The binder, an antibody Fv, covers a surface made of a helix, the loop that follows it, and a strand running into a glycine-rich tail. The surface mixes exposed hydrophobic side chains with glutamates and belongs to a DUF3343 domain-containing protein from Eggerthellaceae, of which this sequence may be one domain.

Target: MASFVIAFDSTHAAIAAQEVLKKPPNGADPVRFSVVSTPAEISAGCGISLSFEAETRINALETLALIHEFYQLASLYERVGDACERRFELLGGGLIGW

Starting design: VH: QVQLQESGAEVMKPGASVKISCKATGYTSDGGRMEWMKQRPGGGLEYIGEIHMQYGNTYYNEKFKGKATFTADTSSNTAYMQLSSLTSEDSAVYYCARSSRDSGYWGQGTTLTVSS VL: DIELTQSPATLSVTPGDSVSLSCRASQSVQELTHWYQQKSHEPPRLLIKYAKVLLSGIPSRFSGSGSGTDFTLSINSVETEDFGMYFCGQNFLFTETFGGGTKLEIK

Computed backbone of the complex, before any changes:
């Protein structure tokens, strides 16, 4: 399992995305997530992010795509490195340079 | 099954405006995002932008700001794209699409010819 | 914008040949490249998403590979129904872009 973060441009988007992950409208299984403070390494418009685990980067990108169908300005990062040297690698999304 | 039905071909004069419609029918579970693409003769595809059918928020490719305007009618499940100040460079086939890079539902295309 | 460059522009083959089509991005797009087939007078049809995930209903002779900047669509033993245009597209940034296409035609 790898660890991922979705960052948002607004608190409204972050809250609405939680509902999408709890009950996906496409009938997919709920995505288990935690609400976290947006990591300082991530430039975003909102101090709240969603943290979750997935088996693969493609699985995580499918989660981002589900959120993008409802809220366009969200970006997916993978947490890489260990606890002492964590980094966040952008995998895709709409929040670039914000 | 989702089907996207676009309005018919248009022949327009330079300087005019045109409104292309895209009606979604069938079951959808994808949240209502509708994308618009342009394809000129020779095959090049360009992303124009998108609209969320339920919430109305839009995103435009910078190249099409001021050219294209998106609207939607949720009661008829129909998206619209208006193209203004038409020139010959606007002659193309225009597609609406849902999840073009994920599920891949595309309309049949609307041919626009702008002739002087 | 992220530019996608497809090569070759045209690929002439006999049914049964195996082929590879190239898509190169001007900067890394990770896995966010998708492949489309377009036949004459039809809209594009999504074949492969995220560089390598084959959509349901697409024949297994199609496959995709690559990550970052260099991507490949492979067709193992081309069939007559495979002739047409092939595009790559990326959505790594919010503004999507597409390659210029590769025409697969009968020799």

Binder residues are marked HC (heavy chain) or LC (light chain) and numbered sequentially along each chain; unmarked residues belong to the target. All structures and binding outcomes here are computational estimates, and none has been measured.

At the start, the HC meets Glu69, Phe70 and Gln72, where the target helix ends. The LC covers Ile58, Leu61 and Glu62 earlier in that helix, along with the stretch from Glu89 to Gly94. Each mutant is made from the running best and compared with it.

The model says LC Lys49His greatly weakens the interface. This framework lysine, just before CDR-L2, forms a salt bridge with target Glu62. Histidine is shorter and mostly uncharged, so it probably cannot replace that pairing, although the mutant yields no reliable structure in which to check.

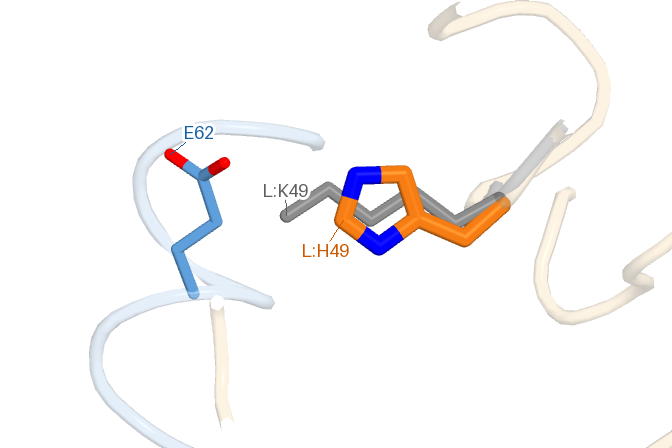
LC Lys49His overlaid on the earlier pose near Glu62, with the old side chain gray, the new one orange and the target blue. These views use one predicted model apiece and draw its polar contacts as dashes; the text follows the consensus of the predictions, so the two can differ.

With HC Glu50Gln + HC Asn57Leu in place, the binder is predicted to roughly match the running best. In CDR-H2, HC Glu50 packs against Gln72 and hydrogen-bonds to it, whereas the glutamine only grazes it, as does either residue at HC 57. HC His52 also loses its bond to the Glu69 backbone. The contacts do not explain why these losses cost so little, and the pair is not kept.

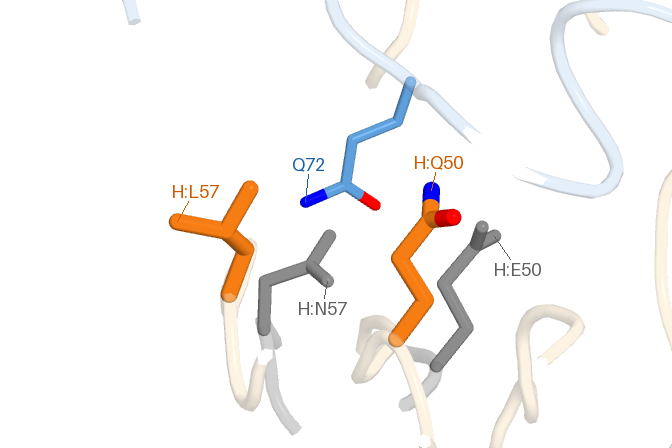
HC Glu50Gln + HC Asn57Leu beside target Gln72.

There is reason to expect that HC His52Tyr makes binding stronger, and it becomes the running best. The CDR-H2 histidine touches Phe70 and bonds to the Glu69 backbone. Tyrosine lies along Glu69, Phe70, Tyr71 and Gln72 and bonds to the backbone of His68 and Gln72. Its larger ring and hydroxyl seem well suited to a helix end, where backbone groups are left exposed.

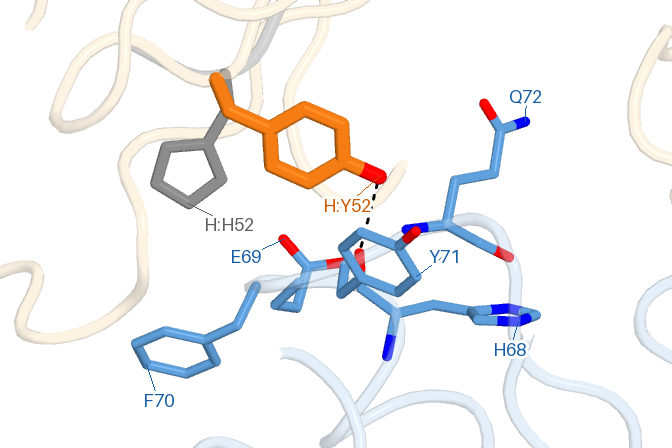
HC His52Tyr with the target stretch from His68 to Gln72.

In the model, HC Glu50Gln + HC Tyr52Ala weakens the interface. The glutamine rests against Gln72, which HC Glu50 now only brushes, but alanine gives up the tyrosine's hydrogen bonds and nearly all its packing. The missing ring is the likelier cause, though the substitutions are not tested separately.

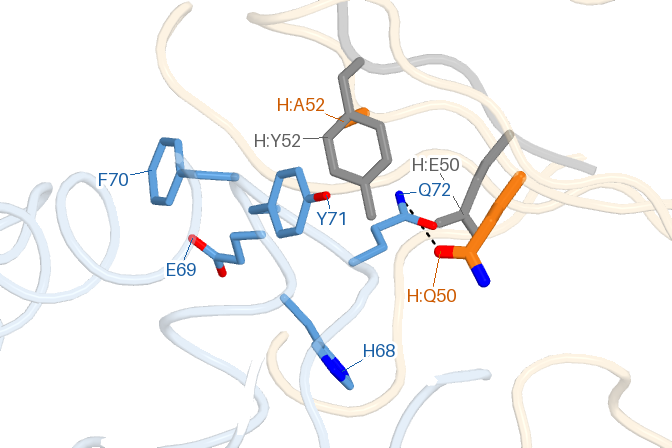
HC Glu50Gln + HC Tyr52Ala with target residues His68 to Gln72.

With LC Lys49Asn, the binder is predicted to fall far below the running best. No dependable binding arrangement emerges, and a short, neutral amide cannot form the lysine's salt bridge with Glu62. Together with the histidine result, this suggests that the position needs length, positive charge or both.

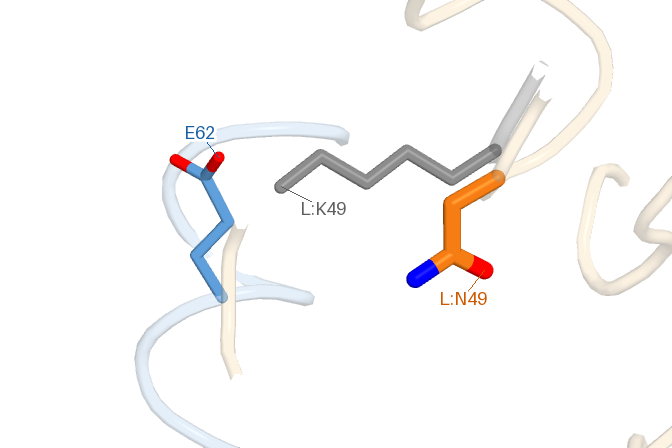
LC Lys49Asn overlaid on the earlier pose near target Glu62.

LC Phe94Asn is expected to make binding stronger and is carried forward. The CDR-L3 phenylalanine contacts Gln72, Leu73, Gly93 and Gly94, and its backbone bonds to Gln72. Asparagine keeps only the packing against Gln72 and Gly94, but HC Glu50 regains its hydrogen bond to Gln72 and HC Tyr52 reaches His68. A smaller, polar residue may let its neighbours settle better around Gln72.

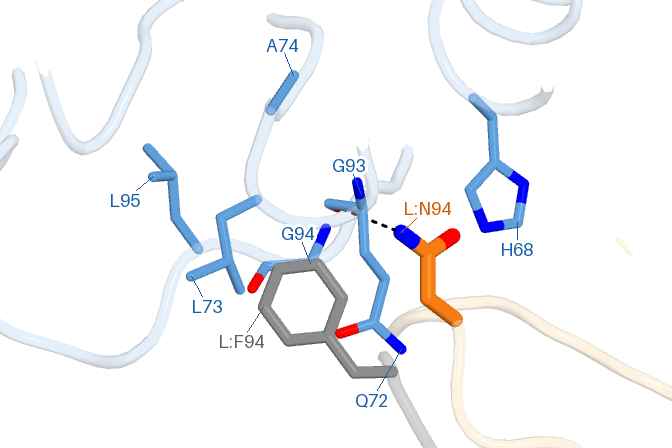
LC Phe94Asn among target His68, Gln72 to Ala74, and Gly93 to Leu95.

The model says LC Glu31Phe severely weakens the interface. The CDR-L1 glutamate lies against Leu61, which might seem a good partner for an aromatic ring, yet the mutant cannot be placed on the target with confidence. The ring may be too bulky, but no contacts are available to confirm this.

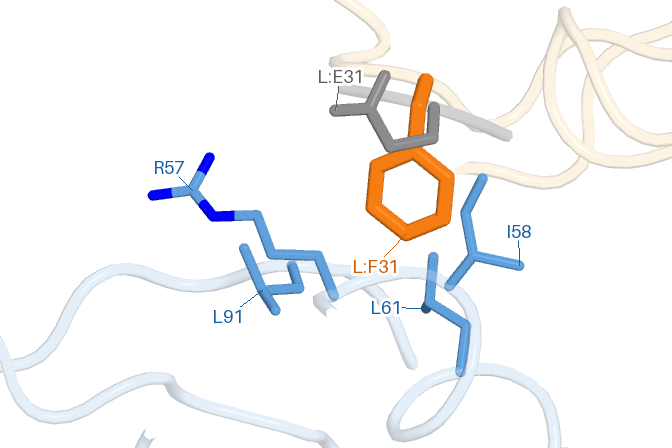
LC Glu31Phe overlaid on the earlier pose near target Arg57, Ile58, Leu61 and Leu91.

With LC Leu93Gln in place, the binder is predicted to underperform the running best by a wide margin. The CDR-L3 leucine only skims Leu90, Gly93 and Gly94. Glutamine sits closer to Leu90, but the binder shifts. New contacts, including a bond from LC Tyr50 to Glu62, apparently fail to repay the loss of the HC Arg33 salt bridge with Glu69 and of the hold that HC Glu50 and HC Tyr59 have on Gln72.

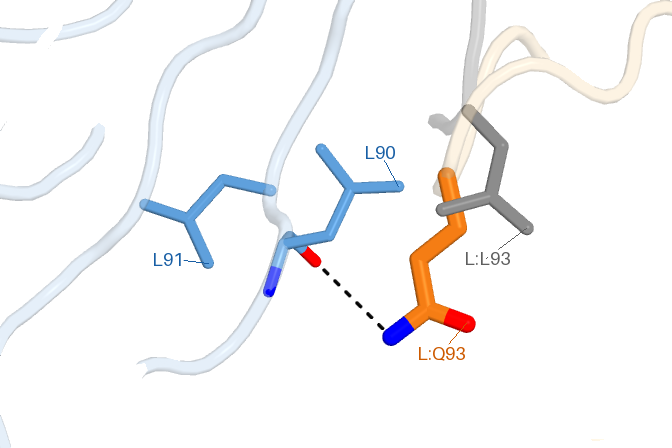
LC Leu93Gln near target Leu90 and Leu91, with the old binder overlaid on the new pose.

There is reason to expect that HC Tyr27Asn + LC Phe92Leu makes binding much weaker. In CDR-H1, a faint contact with Asn26 disappears. In CDR-L3, leucine keeps the backbone bond to Gly93 but loses the phenylalanine's packing against Leu90, Leu91 and Gly92. The binder moves, breaking HC bonds to Glu69 and Gln72. This pair alone cannot show which substitution is responsible.

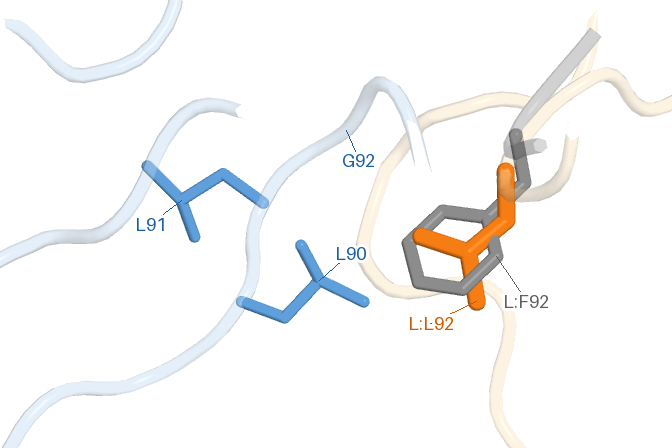
LC Phe92Leu, from the paired mutant, beside target Leu90, Leu91 and Gly92.

According to the model, HC Tyr59Arg greatly weakens the interface. The CDR-H2 tyrosine leans on Gln72, while arginine finds no stable partner. The pose changes, and the bonds from HC Glu50 to Gln72 and from LC Gln30 to Glu89 are lost. A flat ring probably supports this region better than a flexible, charged chain.

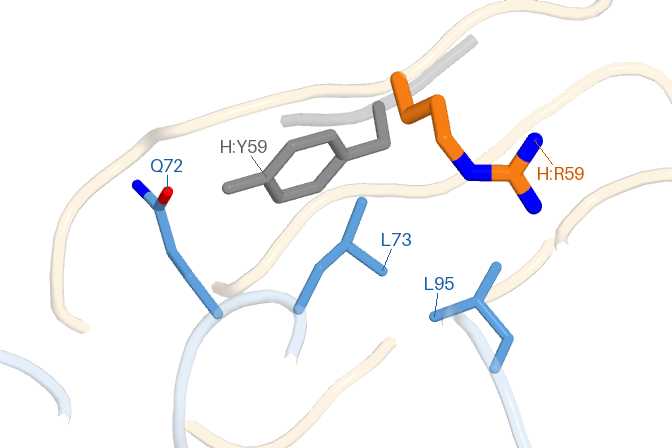
HC Tyr59Arg with target Gln72, Leu73 and Leu95.

Carrying LC Leu32Ile, the binder is predicted to trail far behind the running best. The CDR-L1 leucine spans Leu61 on the helix and Gly92 on the strand. Isoleucine reaches only Leu61, and HC Tyr52 loses touch with His68. Since the two side chains are equally large and similarly hydrophobic, the cost likely comes from branching closer to the backbone.

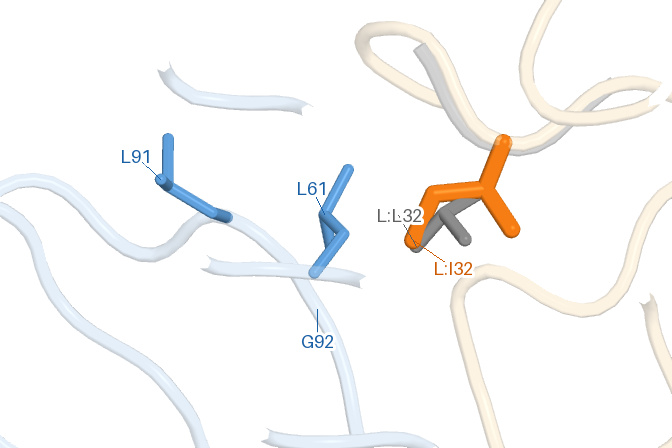
LC Leu32Ile with target Leu61, Leu91 and Gly92.

LC Gln30Asn is expected to leave binding about the same and is not kept. The CDR-L1 glutamine bonds to Glu89 and the Leu90 backbone while resting on Leu91. The shorter amide trades the Glu89 bond for one to the Leu91 backbone. Elsewhere, LC Glu31 gains contact with Ile58 and HC Ser99 loses its bond to Glu69, so the changes plausibly cancel.

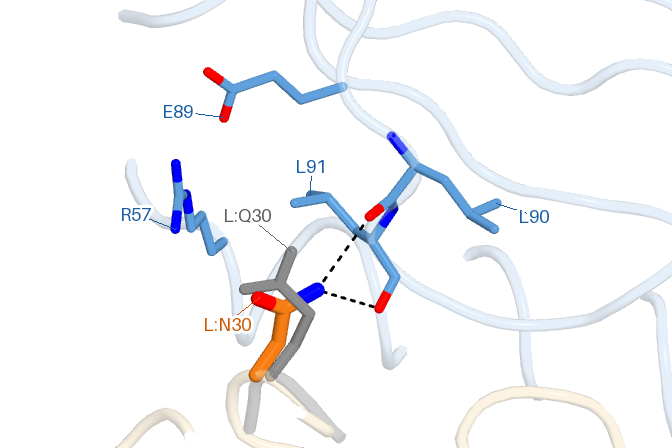
LC Gln30Asn with target Arg57, Glu89, Leu90 and Leu91.

The model says HC Tyr59Asp + LC Gln30His weakens the interface. Aspartate still touches Gln72, and histidine retains the Leu90 and Leu91 contacts, though it lies against Glu89 without bonding to it. The HC Glu50 bond to Gln72 is lost, as is HC Tyr52 packing with His68. Either substitution, or both, could account for the decline.

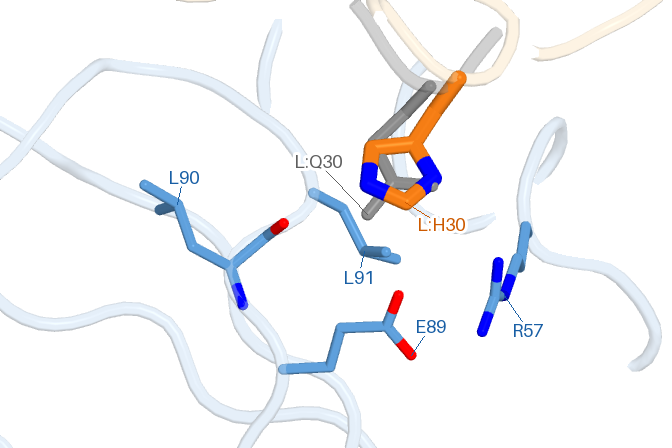
LC Gln30His, from the paired mutant, with target Arg57 and Glu89 to Leu91.

With LC Phe92Leu alone, the binder is predicted to do far worse than the running best. The leucine's backbone bonds to Gly94 as well as Gly93, but the packing across Leu90, Leu91 and Gly92 again vanishes. This substitution is therefore enough for a large drop without HC Tyr27Asn, probably because the strand needs the ring's broad face.

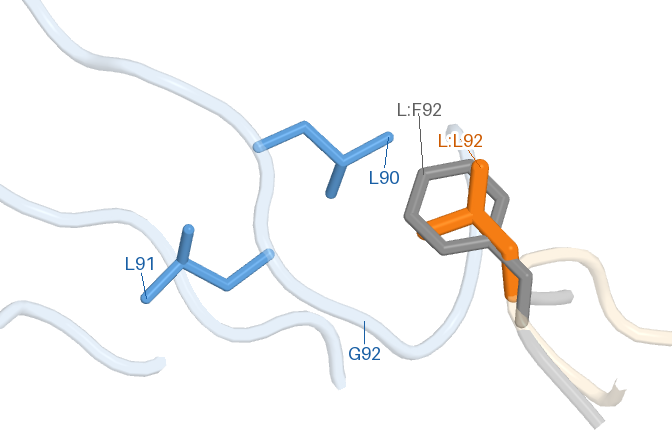
LC Phe92Leu as a single substitution beside target Leu90, Leu91 and Gly92.

There is reason to expect that HC Tyr55Asn + LC Thr95Leu makes binding stronger, and both join the running best. Neither residue at HC 55 holds a steady contact, nor does LC Thr95. The new CDR-L3 leucine packs against Gly97 and Trp98 at the target's tail, and HC Tyr47 and HC Tyr59 also meet Trp98. This hydrophobic cluster is a plausible source of the gain, although neither substitution is tested alone.

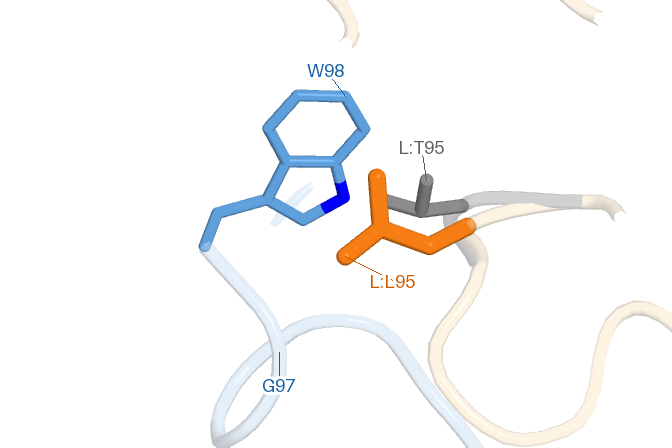
LC Thr95Leu, from the paired mutant, with target Gly97 and Trp98.

In the model, HC Glu50Asp weakens the interface. Aspartate preserves the charge and the hydrogen bond to Gln72, but not the packing. HC Arg33 loses its salt bridge with Glu69, and HC Tyr47 leaves Trp98. The shorter side chain may pull its surroundings out of position, even though the LC Lys49 salt bridge with Glu62, absent from the running best by now, returns.

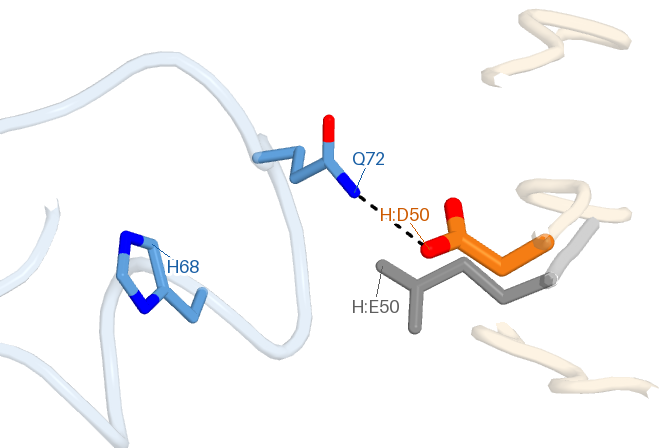
HC Glu50Asp with target His68 and Gln72.

With LC Phe92Gln in place, the binder is predicted to underperform the running best. Glutamine keeps the Gly93 backbone bond and the Leu91 contact, and adds a bond to the Leu91 backbone. However, it no longer covers Leu90 or Gly92, and HC Tyr47 and HC Tyr59 lose Trp98. As with leucine, extra hydrogen bonding seems a poor exchange for the ring.

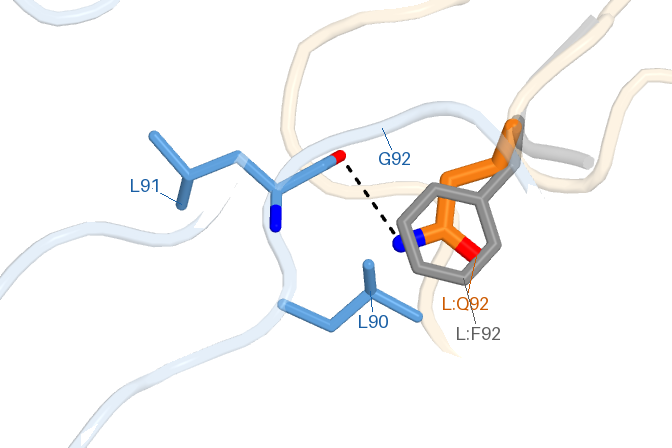
LC Phe92Gln beside target Leu90, Leu91 and Gly92.

HC Asp30Thr is expected to make binding weaker. The CDR-H1 aspartate touches Pro25, Glu69 and Phe70, despite sharing a negative charge with Glu69. Threonine removes that repulsion but makes no lasting contact, and neighbouring HC Ser29 and HC Gly31 lose their bonds to the backbone of Asn26 and Glu69, respectively. Aspartate may hold the loop in a shape that is worth the electrostatic cost.

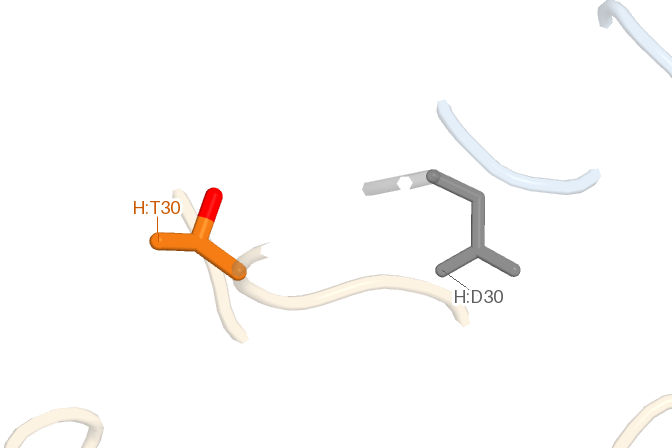
HC Asp30Thr, with the old binder overlaid on the new pose and no target residue near enough to draw.

The best design overall carries HC His52Tyr + HC Tyr55Asn + LC Phe94Asn + LC Thr95Leu. It is predicted to bind far better than the starting design, and its interface is modelled with confidence.

Final design: VH: QVQLQESGAEVMKPGASVKISCKATGYTSDGGRMEWMKQRPGGGLEYIGEIYMQNGNTYYNEKFKGKATFTADTSSNTAYMQLSSLTSEDSAVYYCARSSRDSGYWGQGTTLTVSS VL: DIELTQSPATLSVTPGDSVSLSCRASQSVQELTHWYQQKSHEPPRLLIKYAKVLLSGIPSRFSGSGSGTDFTLSINSVETEDFGMYFCGQNFLNLETFGGGTKLEIK

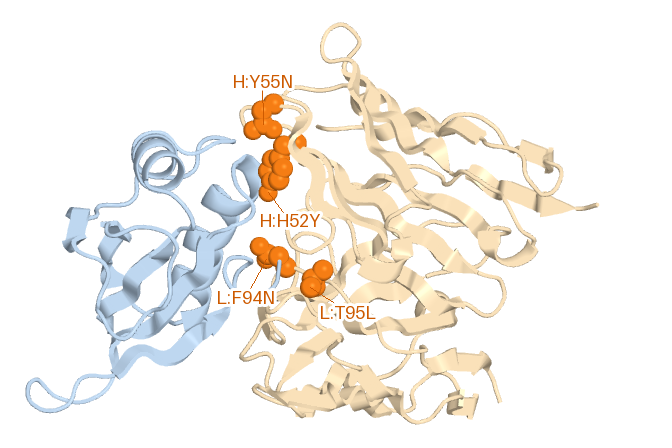
The final complex, with the target pale blue, the binder pale orange and side chains that differ from the start as orange spheres.

At the end of the target helix, the predictions favor a binder that surrounds Gln72 and engages the exposed backbone: tyrosine at HC 52 and HC 59, glutamate over aspartate at HC 50, and a small polar asparagine at LC 94, which in the final complex bonds to His68 and Gln72. Nearby, HC Arg33 pairs with Glu69, and HC Asp30 appears to keep CDR-H1 against the target.

Along the helix face, strand and tail, they favor hydrophobic side chains of particular shapes: phenylalanine at LC 92 over Leu90 to Gly92, leucine at LC 32 against Leu61, and leucine at LC 93. Leucine at LC 95, tested only alongside HC Tyr55Asn, extends the interface to Trp98. LC 30 accepts either glutamine or asparagine for bonding to the strand.

The predictions argue against giving up the rings at HC 52, HC 59 and LC 92, putting phenylalanine at LC 31, or replacing LC Lys49, even though its salt bridge comes and goes. Conservative substitutions also deserve caution, because on this surface a change in length or branching alone can disturb modelled contacts well beyond the residue itself.